Design review of an antibody Fv against Vibrio ThiS

The only phenylalanine in ThiS, a thiamine biosynthesis protein from Vibrio, sits on a strand in the site this antibody Fv faces, which also includes a lysine-rich loop. The structures and binding effects described here may be plausible, but all are computed and none is measured.

Target sequence: MNEVVVTINDKLTNIGMESSLIEVLDEQGIPSEGCAIALNNKVIPKSKWNTIQIQKGDTLSVFRAIAGG

Starting design: VH: QVELVQSGAEVKKPGESLKISCKGSGYTSDYYKDGWVRQAPGKGLEWMGEIIPILGTTEYSPSFQGQVTISADKSISTAYLQWSSLKASDTAMYYCARGYLGDTYFEYWGQGTLVTVSS VL: DIALTQPASVSGSPGQSITISCTGTSSDVDGLDYVSWYQQHPGKAPKLMIYEASKRASGVSNRFSGSKSGNTASLTISGLQAEDEADYYCSSDGDSEDSLVFGGGTKLTVL

Binder residues are marked HC (heavy chain) or LC (light chain), and unmarked residues are the target's. Numbering is sequential along each chain. The template is the best design so far, beginning with the starting design.

Trial 1. With arginine in place of LC Tyr34 in CDR-L1, predicted binding falls. The tyrosine lies against Lys46 and Ser47, whereas the variant cannot be placed reliably on the target. A positive charge beside this lysine-rich loop is a likely cause.

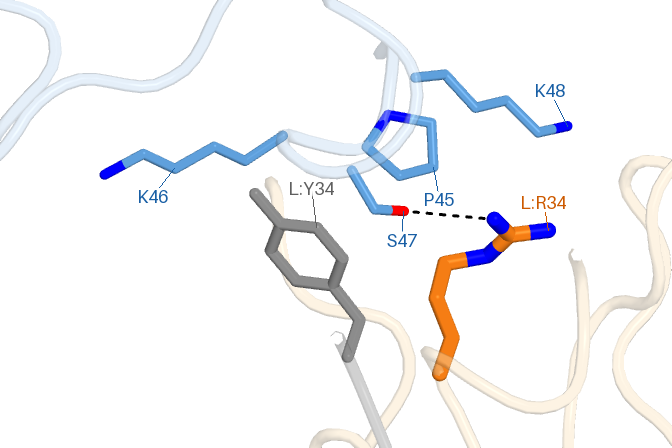
Arginine (orange) in place of LC Tyr34 (gray), with target Pro45, Lys46, Ser47 and Lys48 in blue. These views use one predicted model apiece and draw its polar contacts as dashes; a bond that most other predictions lack is treated as absent in the text.

Trial 2. With leucine in place of HC Ile52 in CDR-H2 and tyrosine in place of HC Glu107 in CDR-H3, the binder's modelled hold loosens. The isoleucine rests on Val43, and the glutamate has no consistent partner. The variant yields no trustworthy complex, and neither swap can be blamed alone.

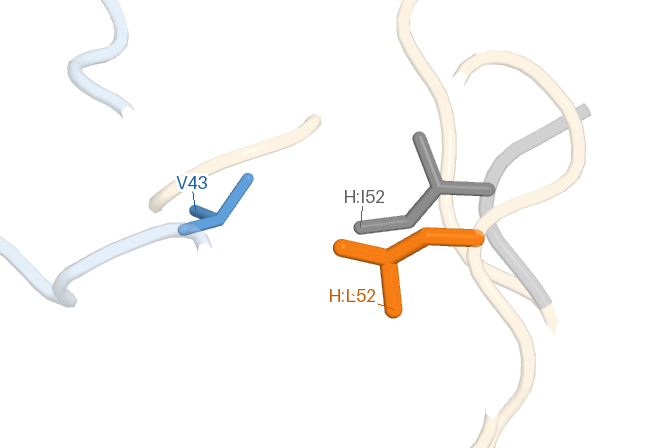
Leucine in place of HC Ile52, with target Val43.

Trial 3. If glycine goes in place of LC Ser96 in CDR-L3, the variant is expected to match the template. The serine only grazes Lys48, so little seems lost when glycine makes no lasting contact. Elsewhere, HC Tyr100 gains a hydrogen bond to the Gly34 backbone and HC Leu101 leaves Val43. The template stands.

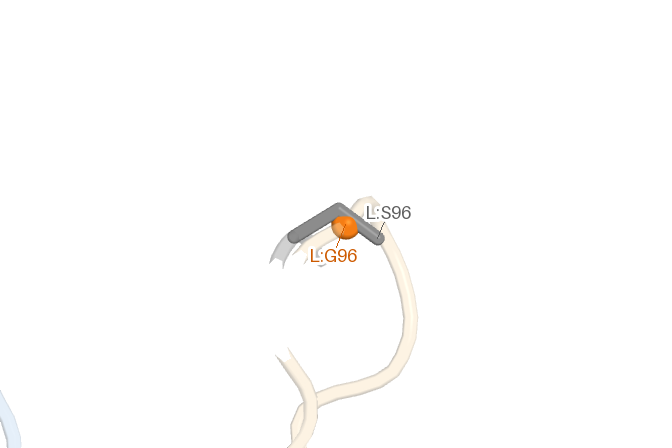
Glycine in place of LC Ser96, with no target residue near enough to draw.

Trial 4. According to the prediction, the variant with tryptophan in place of LC Gly94 in CDR-L3 binds about as well as the template. The glycine's backbone hydrogen bond to Lys48 gives way to a glancing contact. The large ring seems tolerated without finding a surface to cover, and glycine stays.

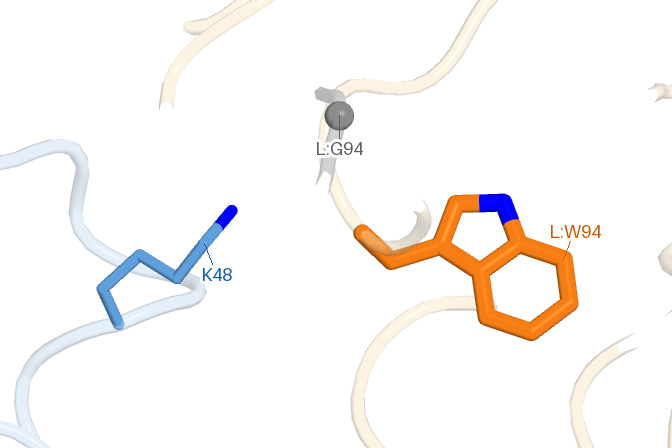
Tryptophan in place of LC Gly94, with target Lys48 and the old binder overlaid on the new pose.

Trial 5. The variant with tryptophan in place of HC Tyr31 in CDR-H1 and valine in place of LC Asp93 in CDR-L3 looks, as modelled, like a worse binder than the template. The tyrosine packs against Phe63 and Arg64, and the aspartate hydrogen-bonds to Ser47. No dependable arrangement emerges afterward. Added bulk, the loss of a polar group, or both may be responsible.

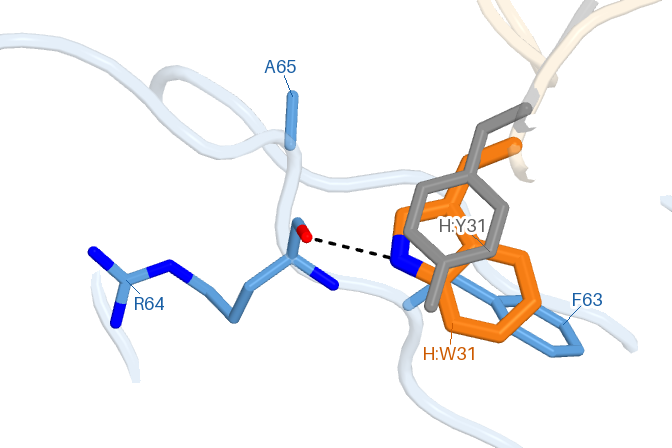
Tryptophan in place of HC Tyr31, with target Phe63, Arg64 and Ala65.

Trial 6. The binder with glutamate in place of LC Asp93 is a predicted hit comparable to the template. The longer acid keeps the Ser47 hydrogen bond and reaches Pro45, while the salt bridge with Lys42 passes from LC Glu97 to HC Glu59. Largely preserved chemistry may explain the tie, and the swap is not kept.

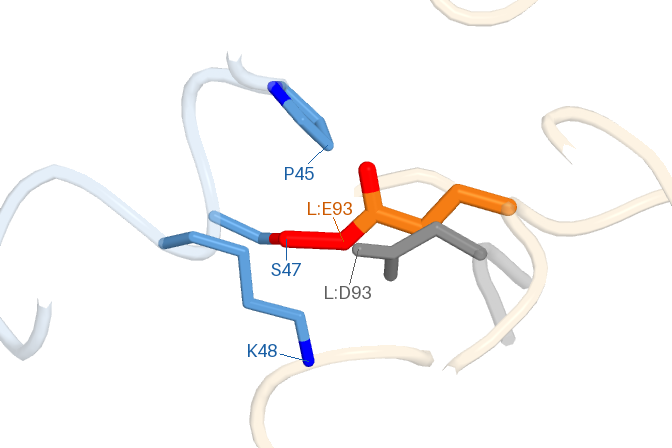
Glutamate in place of LC Asp93, with target Pro45, Ser47 and Lys48.

Trial 7. With serine in place of HC Tyr100 in CDR-H3 and histidine in place of LC Tyr34, computed binding falls. HC Tyr100 covers Cys35, Ala36 and Ala65 and hydrogen-bonds to the Ala36 backbone, while LC Tyr34 meets Lys46 and Ser47. The variant's placement is uncertain. Shrinking both side chains together may remove too much packing.

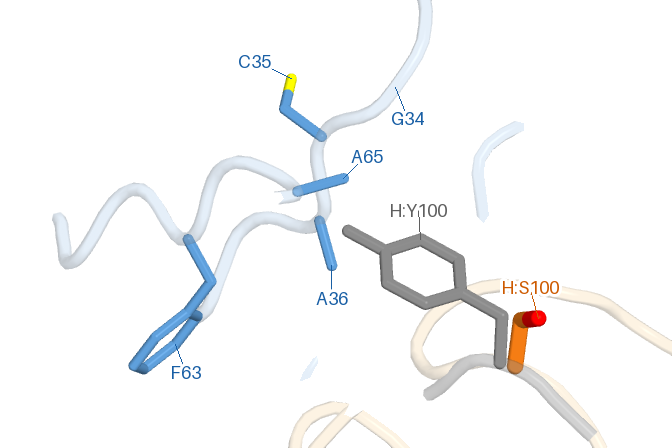
Serine in place of HC Tyr100, with target Gly34, Cys35, Ala36, Phe63 and Ala65.

Trial 8. With leucine in place of HC Tyr27, methionine in place of HC Tyr100, glutamate in place of LC Tyr34 and tyrosine in place of LC Glu97, the predicted hold is essentially unchanged. The binder shifts. HC position 27 in CDR-H1 remains without a stable contact, and the methionine keeps none of its predecessor's. LC Glu34 meets Pro45 and hydrogen-bonds to Ser47, while LC Tyr97 in CDR-L3 trades the Lys42 salt bridge for packing on Ile44, Pro45, Lys48 and Ile52. HC Glu59 picks up Lys42 and HC Thr104 reaches Pro45, but HC Ile52 leaves Val43 and LC Asp93 releases Ser47. Gains and losses may cancel, and the template stays.

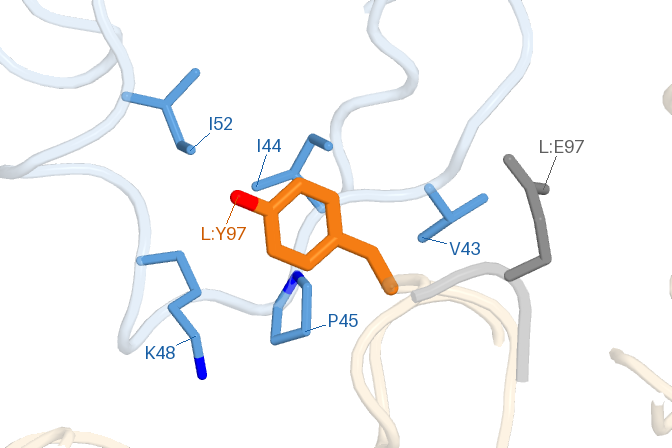
Tyrosine in place of LC Glu97, with target Val43, Ile44, Pro45, Lys48 and Ile52 and the old binder overlaid on the new pose.

Trial 9. If valine goes in place of HC Ile52, leucine in place of HC Tyr100, glutamate in place of HC Asp103 and isoleucine in place of LC Glu97, the template is expected to be outperformed. The valine keeps Val43. The leucine gives up the tyrosine's contacts and only brushes Ile66, Ala67 and Gly68, and HC Tyr31 leaves Arg64. In CDR-H3, HC Glu103 forms a salt bridge with Lys46, where the shorter aspartate has no regular partner. LC Ile97 exchanges a salt bridge for packing on Lys42, Ile44 and Ile52. Longer reach and nonpolar contact plausibly help, though no swap is isolated. All four enter the template.

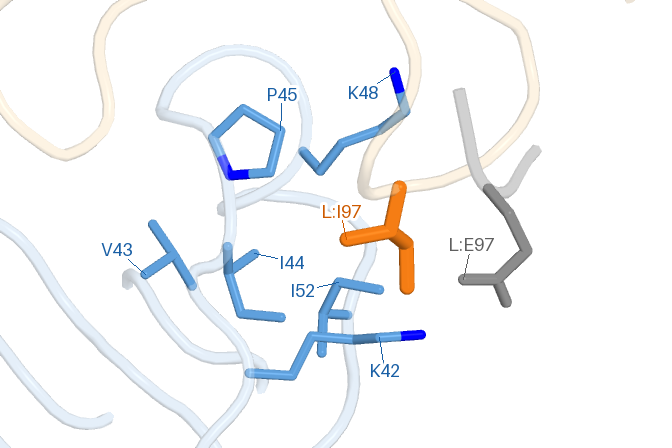
Isoleucine in place of LC Glu97, with target Lys42, Val43, Ile44, Pro45, Lys48 and Ile52 and the old binder overlaid on the new pose.

Trial 10. According to the prediction, the variant with alanine in place of HC Gly102 in CDR-H3 and phenylalanine in place of LC Tyr34 binds much as the template does. Where glycine skims the surface, alanine packs on Ala36 and Lys46 and forms a backbone-to-backbone hydrogen bond with the latter. Phenylalanine retains Lys46 and Ser47, suggesting that this packing needs no hydroxyl. The contacts do not explain the lack of gain, and neither swap is kept.

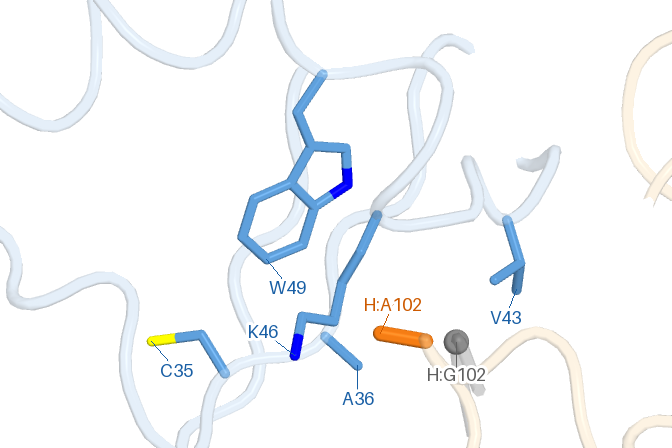
Alanine in place of HC Gly102, with target Cys35, Ala36, Val43, Lys46 and Trp49.

Trial 11. The variant with proline in place of LC Asp93 and asparagine in place of LC Asp98, both in CDR-L3, looks like a better binder in the prediction. Proline rests on Ser47, giving up a hydrogen bond there and a salt bridge with Lys48. Asparagine trades a Lys42 salt bridge for a hydrogen bond to the Val43 backbone, and HC Leu55 leaves Phe63. Proline may stiffen the loop, and the amide offers a hydrogen-bond donor that aspartate lacks. Their effects cannot be separated, and both carry forward.

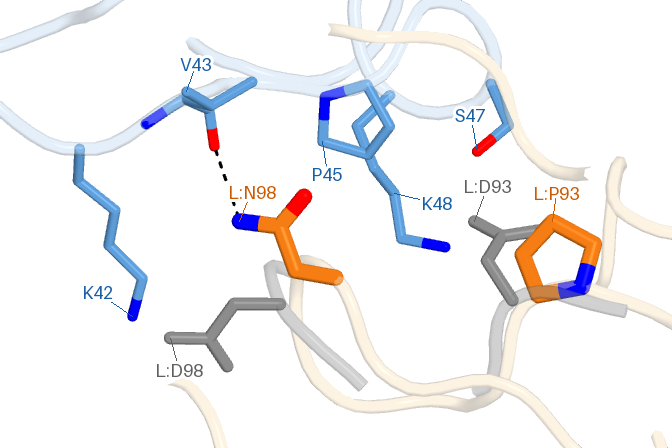
Asparagine in place of LC Asp98 and proline in place of LC Asp93, with target Lys42, Val43, Pro45, Ser47 and Lys48.

Trial 12. The binder with threonine in place of HC Val52 is computed to be a comparable hit. Threonine has a similar shape but is more polar, and packing on Val43 fades to a light touch. That contact appears forgiving, and valine remains.

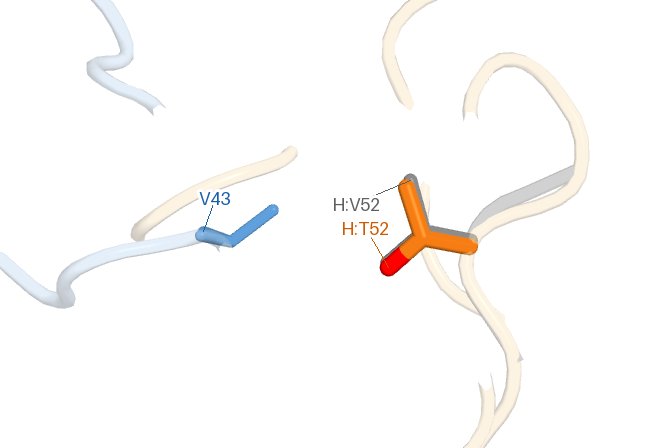
Threonine in place of HC Val52, with target Val43.

Trial 13. With aspartate in place of HC Thr104 in CDR-H3, predicted binding rises. Threonine only grazes Pro45 and Ser47, whereas aspartate hydrogen-bonds to Ser47. HC Leu55 also gains Asn41, and LC Ile97 loses Pro45. The new bond and a negative charge near the loop's lysines probably account for the gain. The swap joins the template.

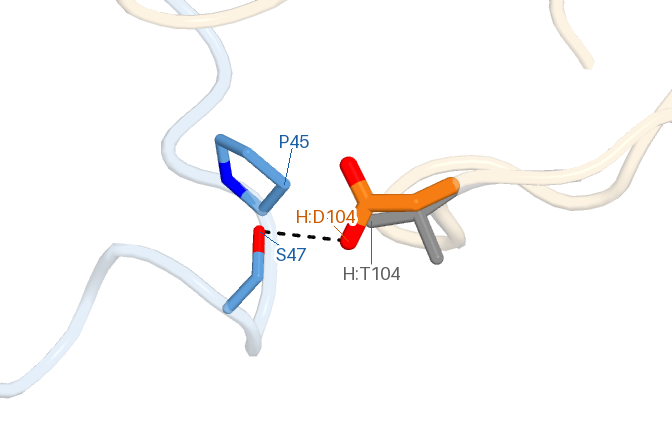
Aspartate in place of HC Thr104, with target Pro45 and Ser47.

Trial 14. With tyrosine in place of HC Ser29 in CDR-H1, the modelled hold stays about the same. The serine's hydrogen bond to the Ile66 backbone disappears, the ring finds no steady partner, and HC Tyr31 moves from Ile66 to Arg64. This part of the interface seems adaptable, and serine stays.

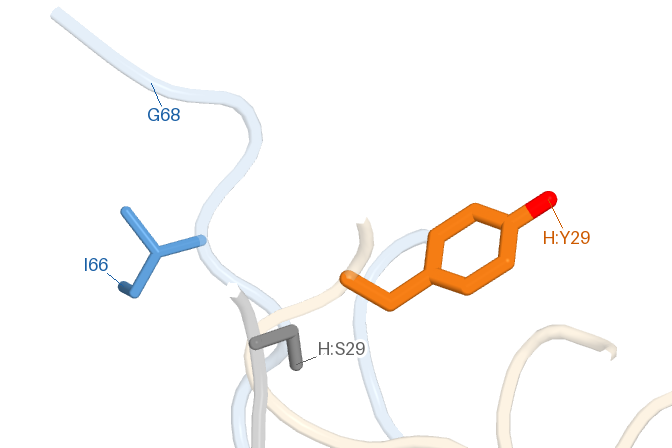
Tyrosine in place of HC Ser29, with target Ile66 and Gly68.

Trial 15. If isoleucine goes in place of HC Asp104, tyrosine in place of LC Val29, serine in place of LC Asp95 and valine in place of LC Asn98, the template is expected to remain the better binder by far. HC Ile104 packs on Pro45 without the Ser47 hydrogen bond, and LC Val98 loses the bond to the Val43 backbone. LC position 29 still lacks a partner, and LC position 95 still skims Lys48. HC Leu55 moves from Asn41 to Phe63, and LC Ile97 from Lys42 and Ile44 to Ile52. Lost hydrogen bonds and negative charge are likely causes, though no single swap can be blamed.

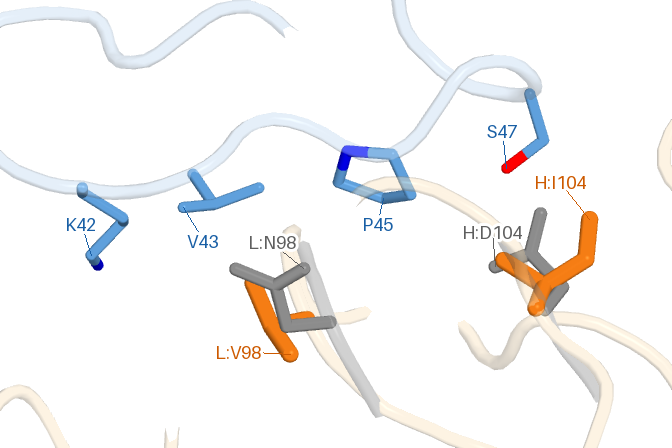
Valine in place of LC Asn98 and isoleucine in place of HC Asp104, with target Lys42, Val43, Pro45 and Ser47.

The best design is the template from trial 13, predicted to bind far better than the start. It carries HC Val52, HC Leu100, HC Glu103, HC Asp104, LC Pro93, LC Ile97 and LC Asn98.

Final design: VH: QVELVQSGAEVKKPGESLKISCKGSGYTSDYYKDGWVRQAPGKGLEWMGEIVPILGTTEYSPSFQGQVTISADKSISTAYLQWSSLKASDTAMYYCARGLLGEDYFEYWGQGTLVTVSS VL: DIALTQPASVSGSPGQSITISCTGTSSDVDGLDYVSWYQQHPGKAPKLMIYEASKRASGVSNRFSGSKSGNTASLTISGLQAEDEADYYCSSPGDSINSLVFGGGTKLTVL

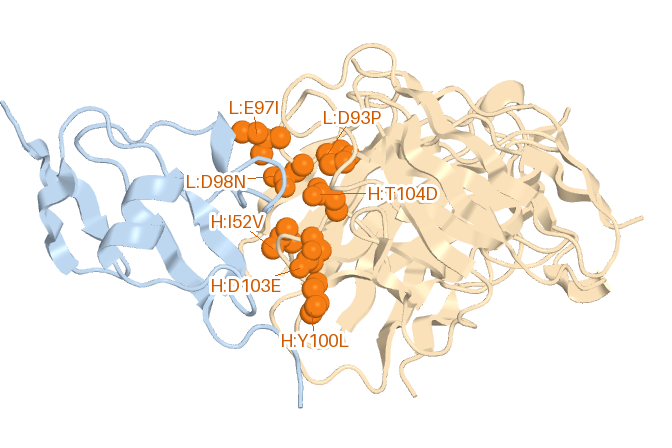
The final complex, with the target pale blue, the binder pale orange and side chains that differ from the start as orange spheres.

The predictions favor acids and hydrogen bonds placed along the loop from Lys42 to Lys48. HC Asp104 at Ser47 is the only gain isolated to one swap. HC Glu103 and LC Glu52 pair with Lys46 and HC Glu59 with Lys42, while the backbones of HC Gly102 and LC Gly94 bond to Lys46 and Lys48, respectively. In CDR-L3, neutral residues are favored in combination: proline at LC 93, isoleucine at LC 97 and an amide at LC 98.

Packing completes the modelled interface, with a ring at LC 34, HC Val52 and HC Leu101 on Val43, HC Tyr31 and HC Leu101 on Phe63, and HC Leu100 on Ile66. The predictions argue against arginine at LC 34 and, less certainly because the swaps come in groups, against nonpolar side chains at HC 104 and LC 98.